Designing an antibody against FliL

A phenylalanine, side by side with another on a strand rich in aromatic rings, marks this site on the flagellar protein FliL from Pirellulales. The binder is an antibody Fv. Every structure here is computed, and every effect on binding comes from calculation rather than experiment.

Target: MPDAEKLNAARWSSVVMALLTCALAGCYDTAALVKARQDSRDLATMEEVDLGSYRITLPHELGVATDRLIDFHVFGHVTRGDRQAIDDALRMRGAELRAKMLVEVRAMDPHTFEEAELGTLRKSIAEVINGTLGRQVVKHVGFFRFSFNTM

Starting design: VH: EVQLVESGGGLVQPGGSLRLSCAASGFTISNYGMHWVRQAPGKGLEWVASIYPDTSYTSYADSVKGRFTISADTSKNTAYLQMNSLRAEDTAVYYCAREALIRVSPSTDEYRRTLAYWGQGTLVTVSS VL: DIQMTQSPSSLSASVGDRVTITCRASQSIYDLLAWYQQKPGKAPKLLIYSADYLLSGVPSRFSGSRSGTDFTLTISSLQPEDFATYYCQQNYSGRLTFGQGTKVEIK

Structure prediction before any mutation:
């Protein structure tokens, strides 16, 4: 079994050697540890990002002559560590995001757009973006503006 | 009814500290951006800090960054502004404000990040 | 930060006059600008949001307009109760900023 038990032993040996090397060299640097902790906290800092504007026509119901229009401009909150990923996705994958947003919003129950705080729509917008990125980047979606009108 | 009530203002010496409170009623603060705006005597409005309690997103004006801390306690439905290292130029009336949802008609919602709800303000005086 | 340059800083006008106040943003803010009225000893009161939408209950003599980064508040026929200070505010950036204010005095 070079398998799990040998692998675990090798990992423990490496950890022990690293600890011994650091202790023997006197390499503990309190300033470096404080800086590393600060840098990690800085990356967790929340930032606000313009997630773009979306204008989506909903199909009208049978017997209704007019379509309905949803128009929104949204912002999101992301960690500083995720800022580059979201900026890149918005710039490079905008068409993909718009296509997925169109499909998702058009499939929603119309009562979603009448919710007082639009909680379901805000979650769905975050899910479309995060689903495209393959991980949970956008933590909050808020509105610069939102309109739900009959055309 | 949406209400915002500021408290905690008073007289403090330079270098001192003070904590302002904004007690909210008629809504749950975890769902909204909460803001502090100040106005020095005879001067204009100056934004100070913002918080979105659900993500702990915070932002600060450069004039207060590093000295002031905005926070929220959702169990008390209250936002706070901790003010440290106070200076004479921090003398102002401090307003708490909430962003708005503005409904145009029963069938049309217009949502805007606009400060539609304000408290009465609390006076902070920083003087020797 | 987005700077909001508001002018004039003060003006005097007679009842019935047309009053115009301008605000310029240092970069694009789309239509995400609000106008506030503040009377002495009171909190600011929202008048106009999204550059040109009147809040319910605001008299129709108030109007707003936008041309690029230039924004205008107009009072078509000044009334005695319009004595106040007016502020523009951008709400595109999470770091909100206000114009310097315009004090309107009634002669």

Numbering runs sequentially along each chain, not by an antibody scheme. Binder residues carry VH or VL, and all others belong to the target. That phenylalanine is F144, touched at the start by VH R113, VL L32 and VL Y92. Each mutant is compared with the working design, the best so far.

What happens with VH Y32I in CDR-H1 and VL L55Q in CDR-L2?

Result: The pair is predicted to stabilize the complex and is carried forward. VH Y32 gives up its hydrogen bond and packing with E117, and VH T55 stops packing against H77. Neither the new isoleucine nor either residue at VL 55 holds the target. The contacts do not explain the gain, and neither swap can take sole credit.

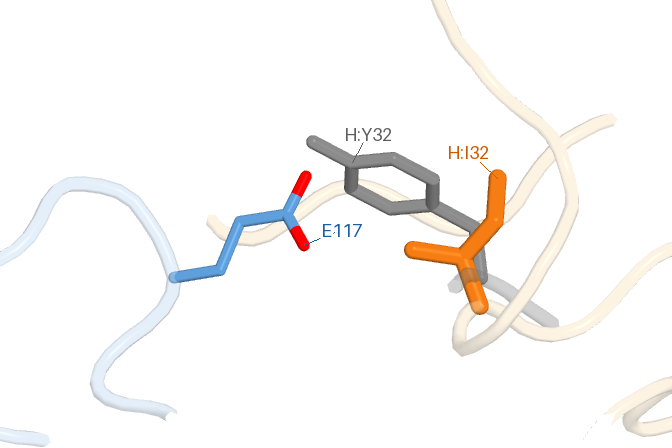
VH Y32I near E117, with the old side chain gray, the new one orange and target residues blue. These views use one predicted model apiece and draw its polar contacts as dashes; only those that persist from model to model count as bonds in the text.

How does the design respond to VH Y52S in CDR-H2 with VH R113H in CDR-H3?

Result: Strong destabilization is predicted, and the mutant is dropped. In the working design, VH Y52 lies against F75, H77 and H140. VH R113 forms a salt bridge with E48, rests on F75 and F144, and bonds to F144 backbone to backbone. No reliable pose emerges for the mutant. Serine lacks the ring and histidine the reach and dependable charge, so either could be responsible.

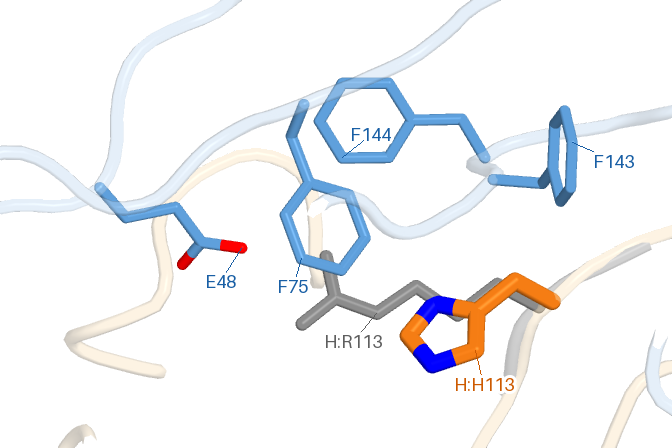
VH R113H with target E48, F75, F143 and F144.

What about VH Y57N in CDR-H2 with VL L32A in CDR-L1?

Result: Predicted stability is about the same, so the working design stands. The tyrosine covers M46, E47, E48 and H77, whereas asparagine keeps M46 and hydrogen-bonds to H77. Alanine loses the leucine's contact with F144, and the contacts of VH Y52 with F75 and VL G94 with E48 also go. The new hydrogen bond may offset these losses.

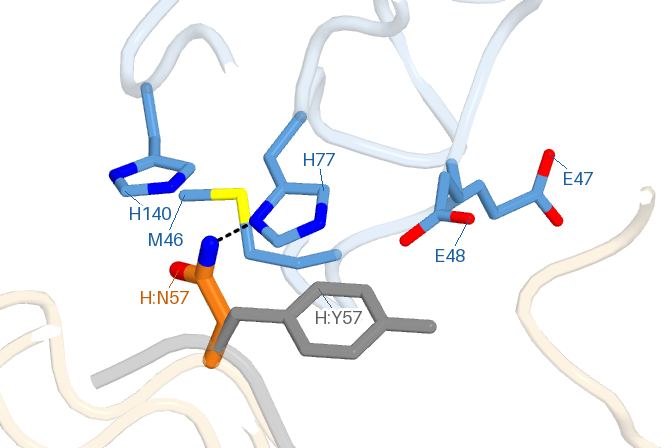
VH Y57N with target M46, E47, E48, H77 and H140.

Suppose we make VH E110S in CDR-H3 and VL Y30G in CDR-L1?

Result: These swaps are predicted to destabilize the complex and are set aside. The glutamate's packing on S147 gives way to a serine that only grazes F146, and glycine cannot replace the ring against H73. The pose shifts, parting VH L101 from F143 and VH D109 from F148. Either shortened residue might unsettle the fit.

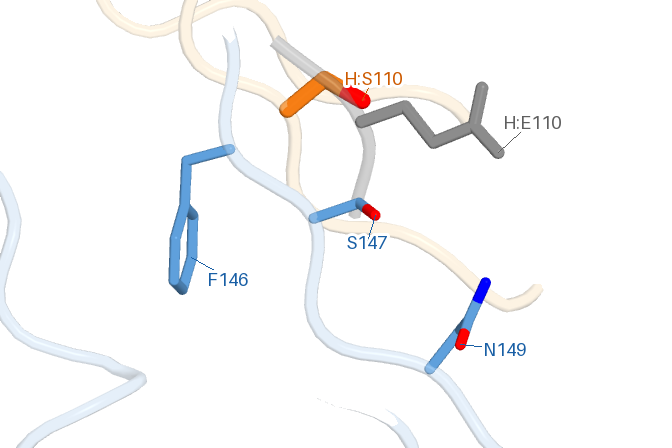
VH E110S with target F146, S147 and N149.

What does VH L101Y do in CDR-H3?

Result: The model predicts a less stable complex, so leucine stays. Leucine packs against F143, while tyrosine lies against E117 instead. Along the loop, VH D109 loses its backbone hydrogen bond and packing with F148. The larger, more polar ring probably fits poorly where leucine makes a hydrophobic contact.

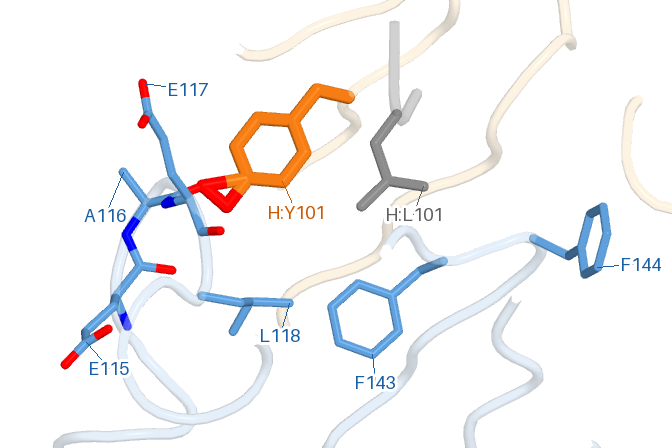
VH L101Y with target E115 to L118, F143 and F144.

Where do VH D109I in CDR-H3 and VL G94D in CDR-L3 lead?

Result: Together they destabilize the predicted complex and are not kept. Isoleucine gives up the aspartate's hold on F148 and just brushes F146. At VL 94, glycine's backbone hydrogen bond to E48 is replaced by an acid pressed against that acid. The pose moves, gaining a salt bridge from VL D31 to R145 but losing the VH Y111 backbone bond to F146 and the VH L101 contact with F143. Charge repulsion and disturbed strand pairing are both plausible causes.

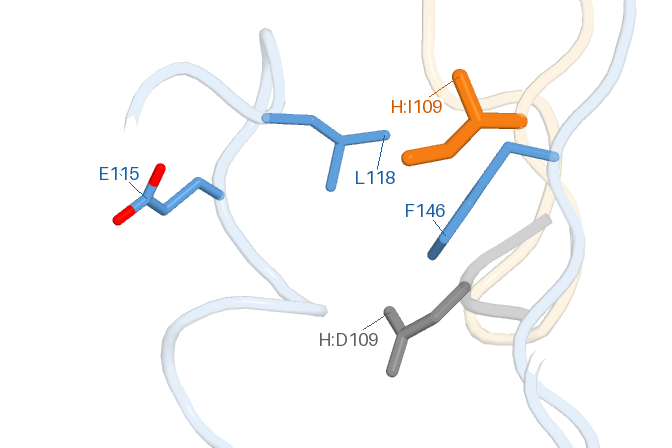
VH D109I with target E115, L118 and F146, the old binder laid onto the new pose.

How does VH Y57R fare?

Result: Little change in stability is predicted, and tyrosine remains. Arginine still reaches M46, E48 and H77 but misses E47, and VH Y52 leaves H140. No salt bridge appears despite the nearby acids. Together with the asparagine mutant, this suggests a tolerant position.

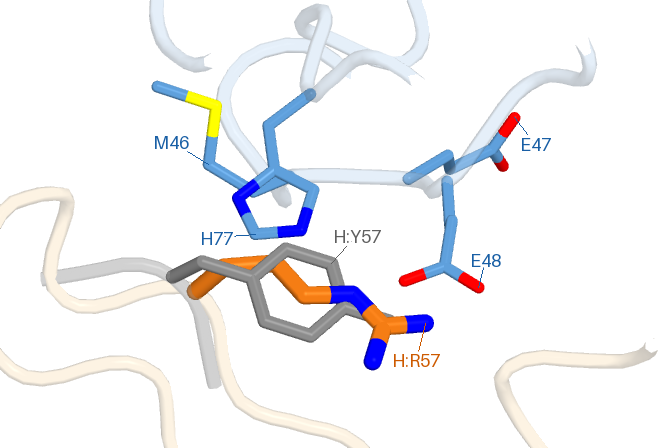
VH Y57R with target M46, E47, E48 and H77.

What follows from VH T58K in CDR-H2 with VH E110D?

Result: The complex is predicted to gain stability, and both swaps join the working design. Lysine, like threonine, scarcely meets M46. Aspartate keeps the glutamate's charge and its packing on S147. These unchanged contacts reveal neither the reason nor which swap matters.

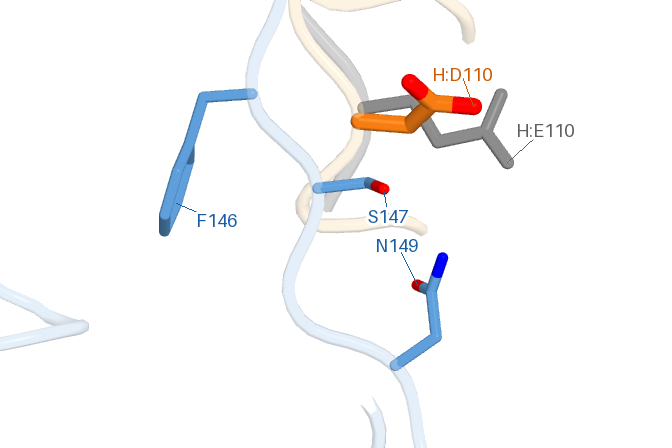
VH E110D with target F146, S147 and N149.

And VH T55G in CDR-H2?

Result: This swap is predicted to stabilize the complex, and it is kept. Threonine hydrogen-bonds to H77 and touches K139 and H140, while glycine makes no lasting contact. Its neighbour VH S56, however, takes over the bond to H77 and settles against H77 and H140. Glycine's backbone freedom probably lets the loop present that serine.

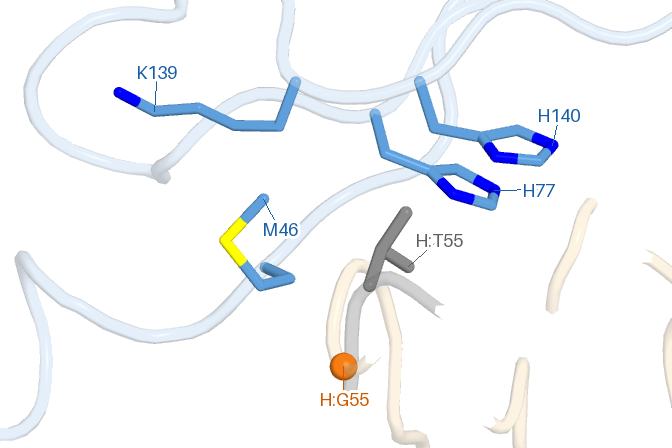
VH T55G with target M46, H77, K139 and H140.

What comes of VH D109N?

Result: The predicted effect is essentially neutral, so aspartate stays. Asparagine preserves the backbone pairing and packing with F148 and adds another hydrogen bond to its backbone. The negative charge seems dispensable when the shape is retained.

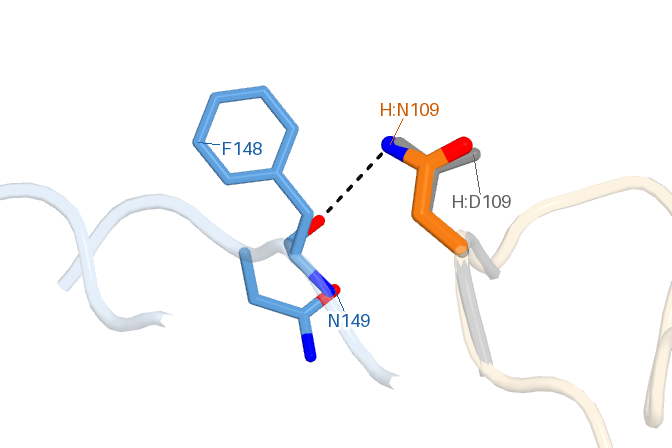
VH D109N with target F148 and N149.

What of VH T108S in CDR-H3?

Result: The complex is predicted to be about as stable, and the swap is not adopted. The threonine's starting hydrogen bond to N149 is already absent from the working design, and serine makes no persistent contact either. Removing a methyl group here apparently costs little.

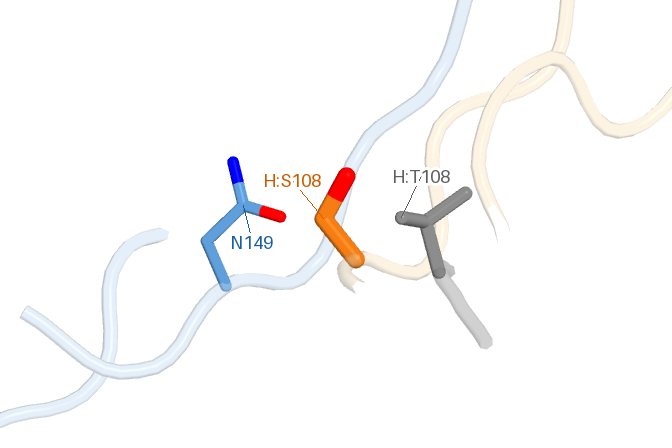
VH T108S near target N149.

What if VH Y52K is combined with VH Y111N in CDR-H3?

Result: The prediction is a greatly destabilized complex, and the mutant is discarded. The swaps remove the ring against F75, H77 and H140 and alter the residue whose backbone pairs with F146. The mutant cannot be placed with confidence. Both mutants lacking VH Y52 fare very poorly, which suggests its ring matters, although each carries a second swap.

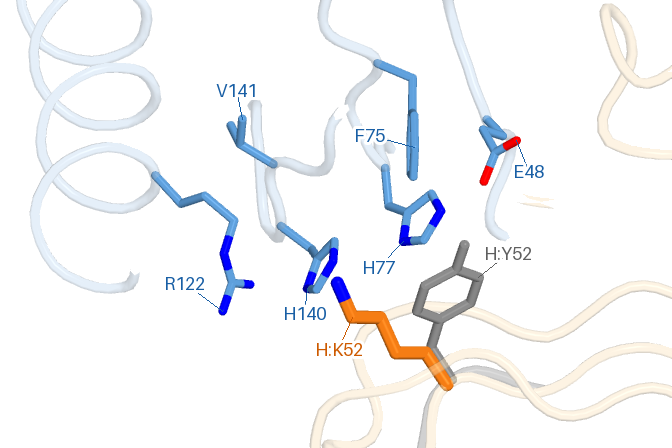
VH Y52K with target E48, F75, H77, R122, H140 and V141, the mutant laid onto the earlier pose.

How does VL S93E in CDR-L3 turn out?

Result: Predicted stability hardly moves, and serine is retained. Both residues make only glancing contact with E48, so the added charge is presumably too far away to repel it much.

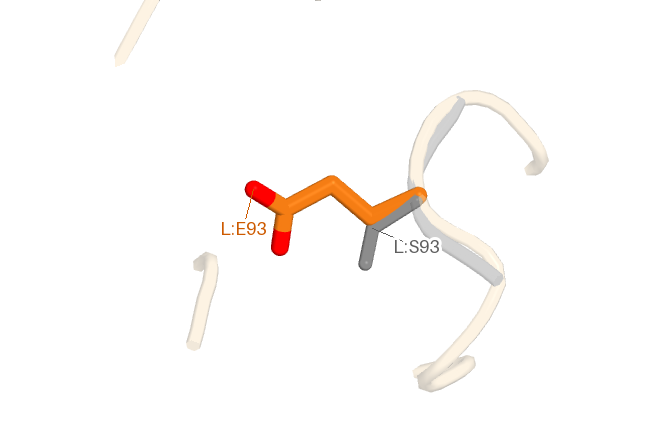
VL S93E, with no target residue close enough to be drawn.

What happens with VH R112D in CDR-H3?

Result: Destabilization is predicted, so arginine stays. Arginine packs against R145 despite their like charges, whereas aspartate only skims F144 and R145 and forms no salt bridge. The pose shifts, VH L101 trades F143 for A116, and VH D109 loses its packing on F148. The long side chain's surface probably counts for more than opposite charge.

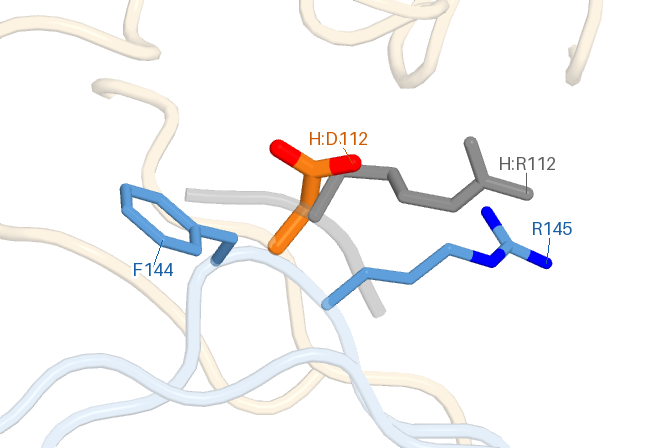
VH R112D with target F144 and R145.

The best design carries VH Y32I, T55G, T58K and E110D with VL L55Q. Its interface is confidently modelled, and its complex is predicted to be far more stable than the starting one.

Final design: VH: EVQLVESGGGLVQPGGSLRLSCAASGFTISNIGMHWVRQAPGKGLEWVASIYPDGSYKSYADSVKGRFTISADTSKNTAYLQMNSLRAEDTAVYYCAREALIRVSPSTDDYRRTLAYWGQGTLVTVSS VL: DIQMTQSPSSLSASVGDRVTITCRASQSIYDLLAWYQQKPGKAPKLLIYSADYLQSGVPSRFSGSRSGTDFTLTISSLQPEDFATYYCQQNYSGRLTFGQGTKVEIK

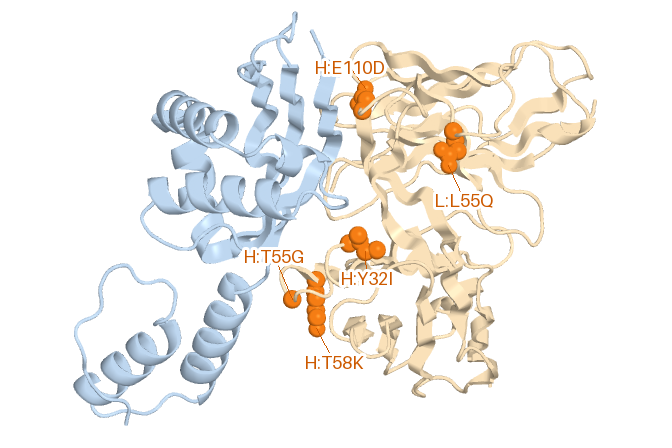
The final complex, with the target pale blue, the binder pale orange and side chains that differ from the start as orange spheres.

So what does this target want? The predictions favor a CDR-H3 running along the aromatic strand, with the backbones of VH D109, Y111 and R113 bonded to F148, F146 and F144. They favor leucine at VH 101 against F143, a long arginine at VH 112 against R145, and aspartate or asparagine at VH 109. Less certainly, since the evidence comes from paired swaps, they favor arginine at VH 113 for E48, an aromatic ring at VH 52 for F75, H77 and H140, and tyrosine at VL 30 for H73.

In CDR-H2 they favor glycine at VH 55, with VH S56 bonding to H77, while VH 57, VH 108 and VL 93 appear to allow some variety. They disfavor tyrosine at VH 101, aspartate at VH 112, possibly an acid at VL 94 facing E48, and changes that pull CDR-H3 away from F143 and F148.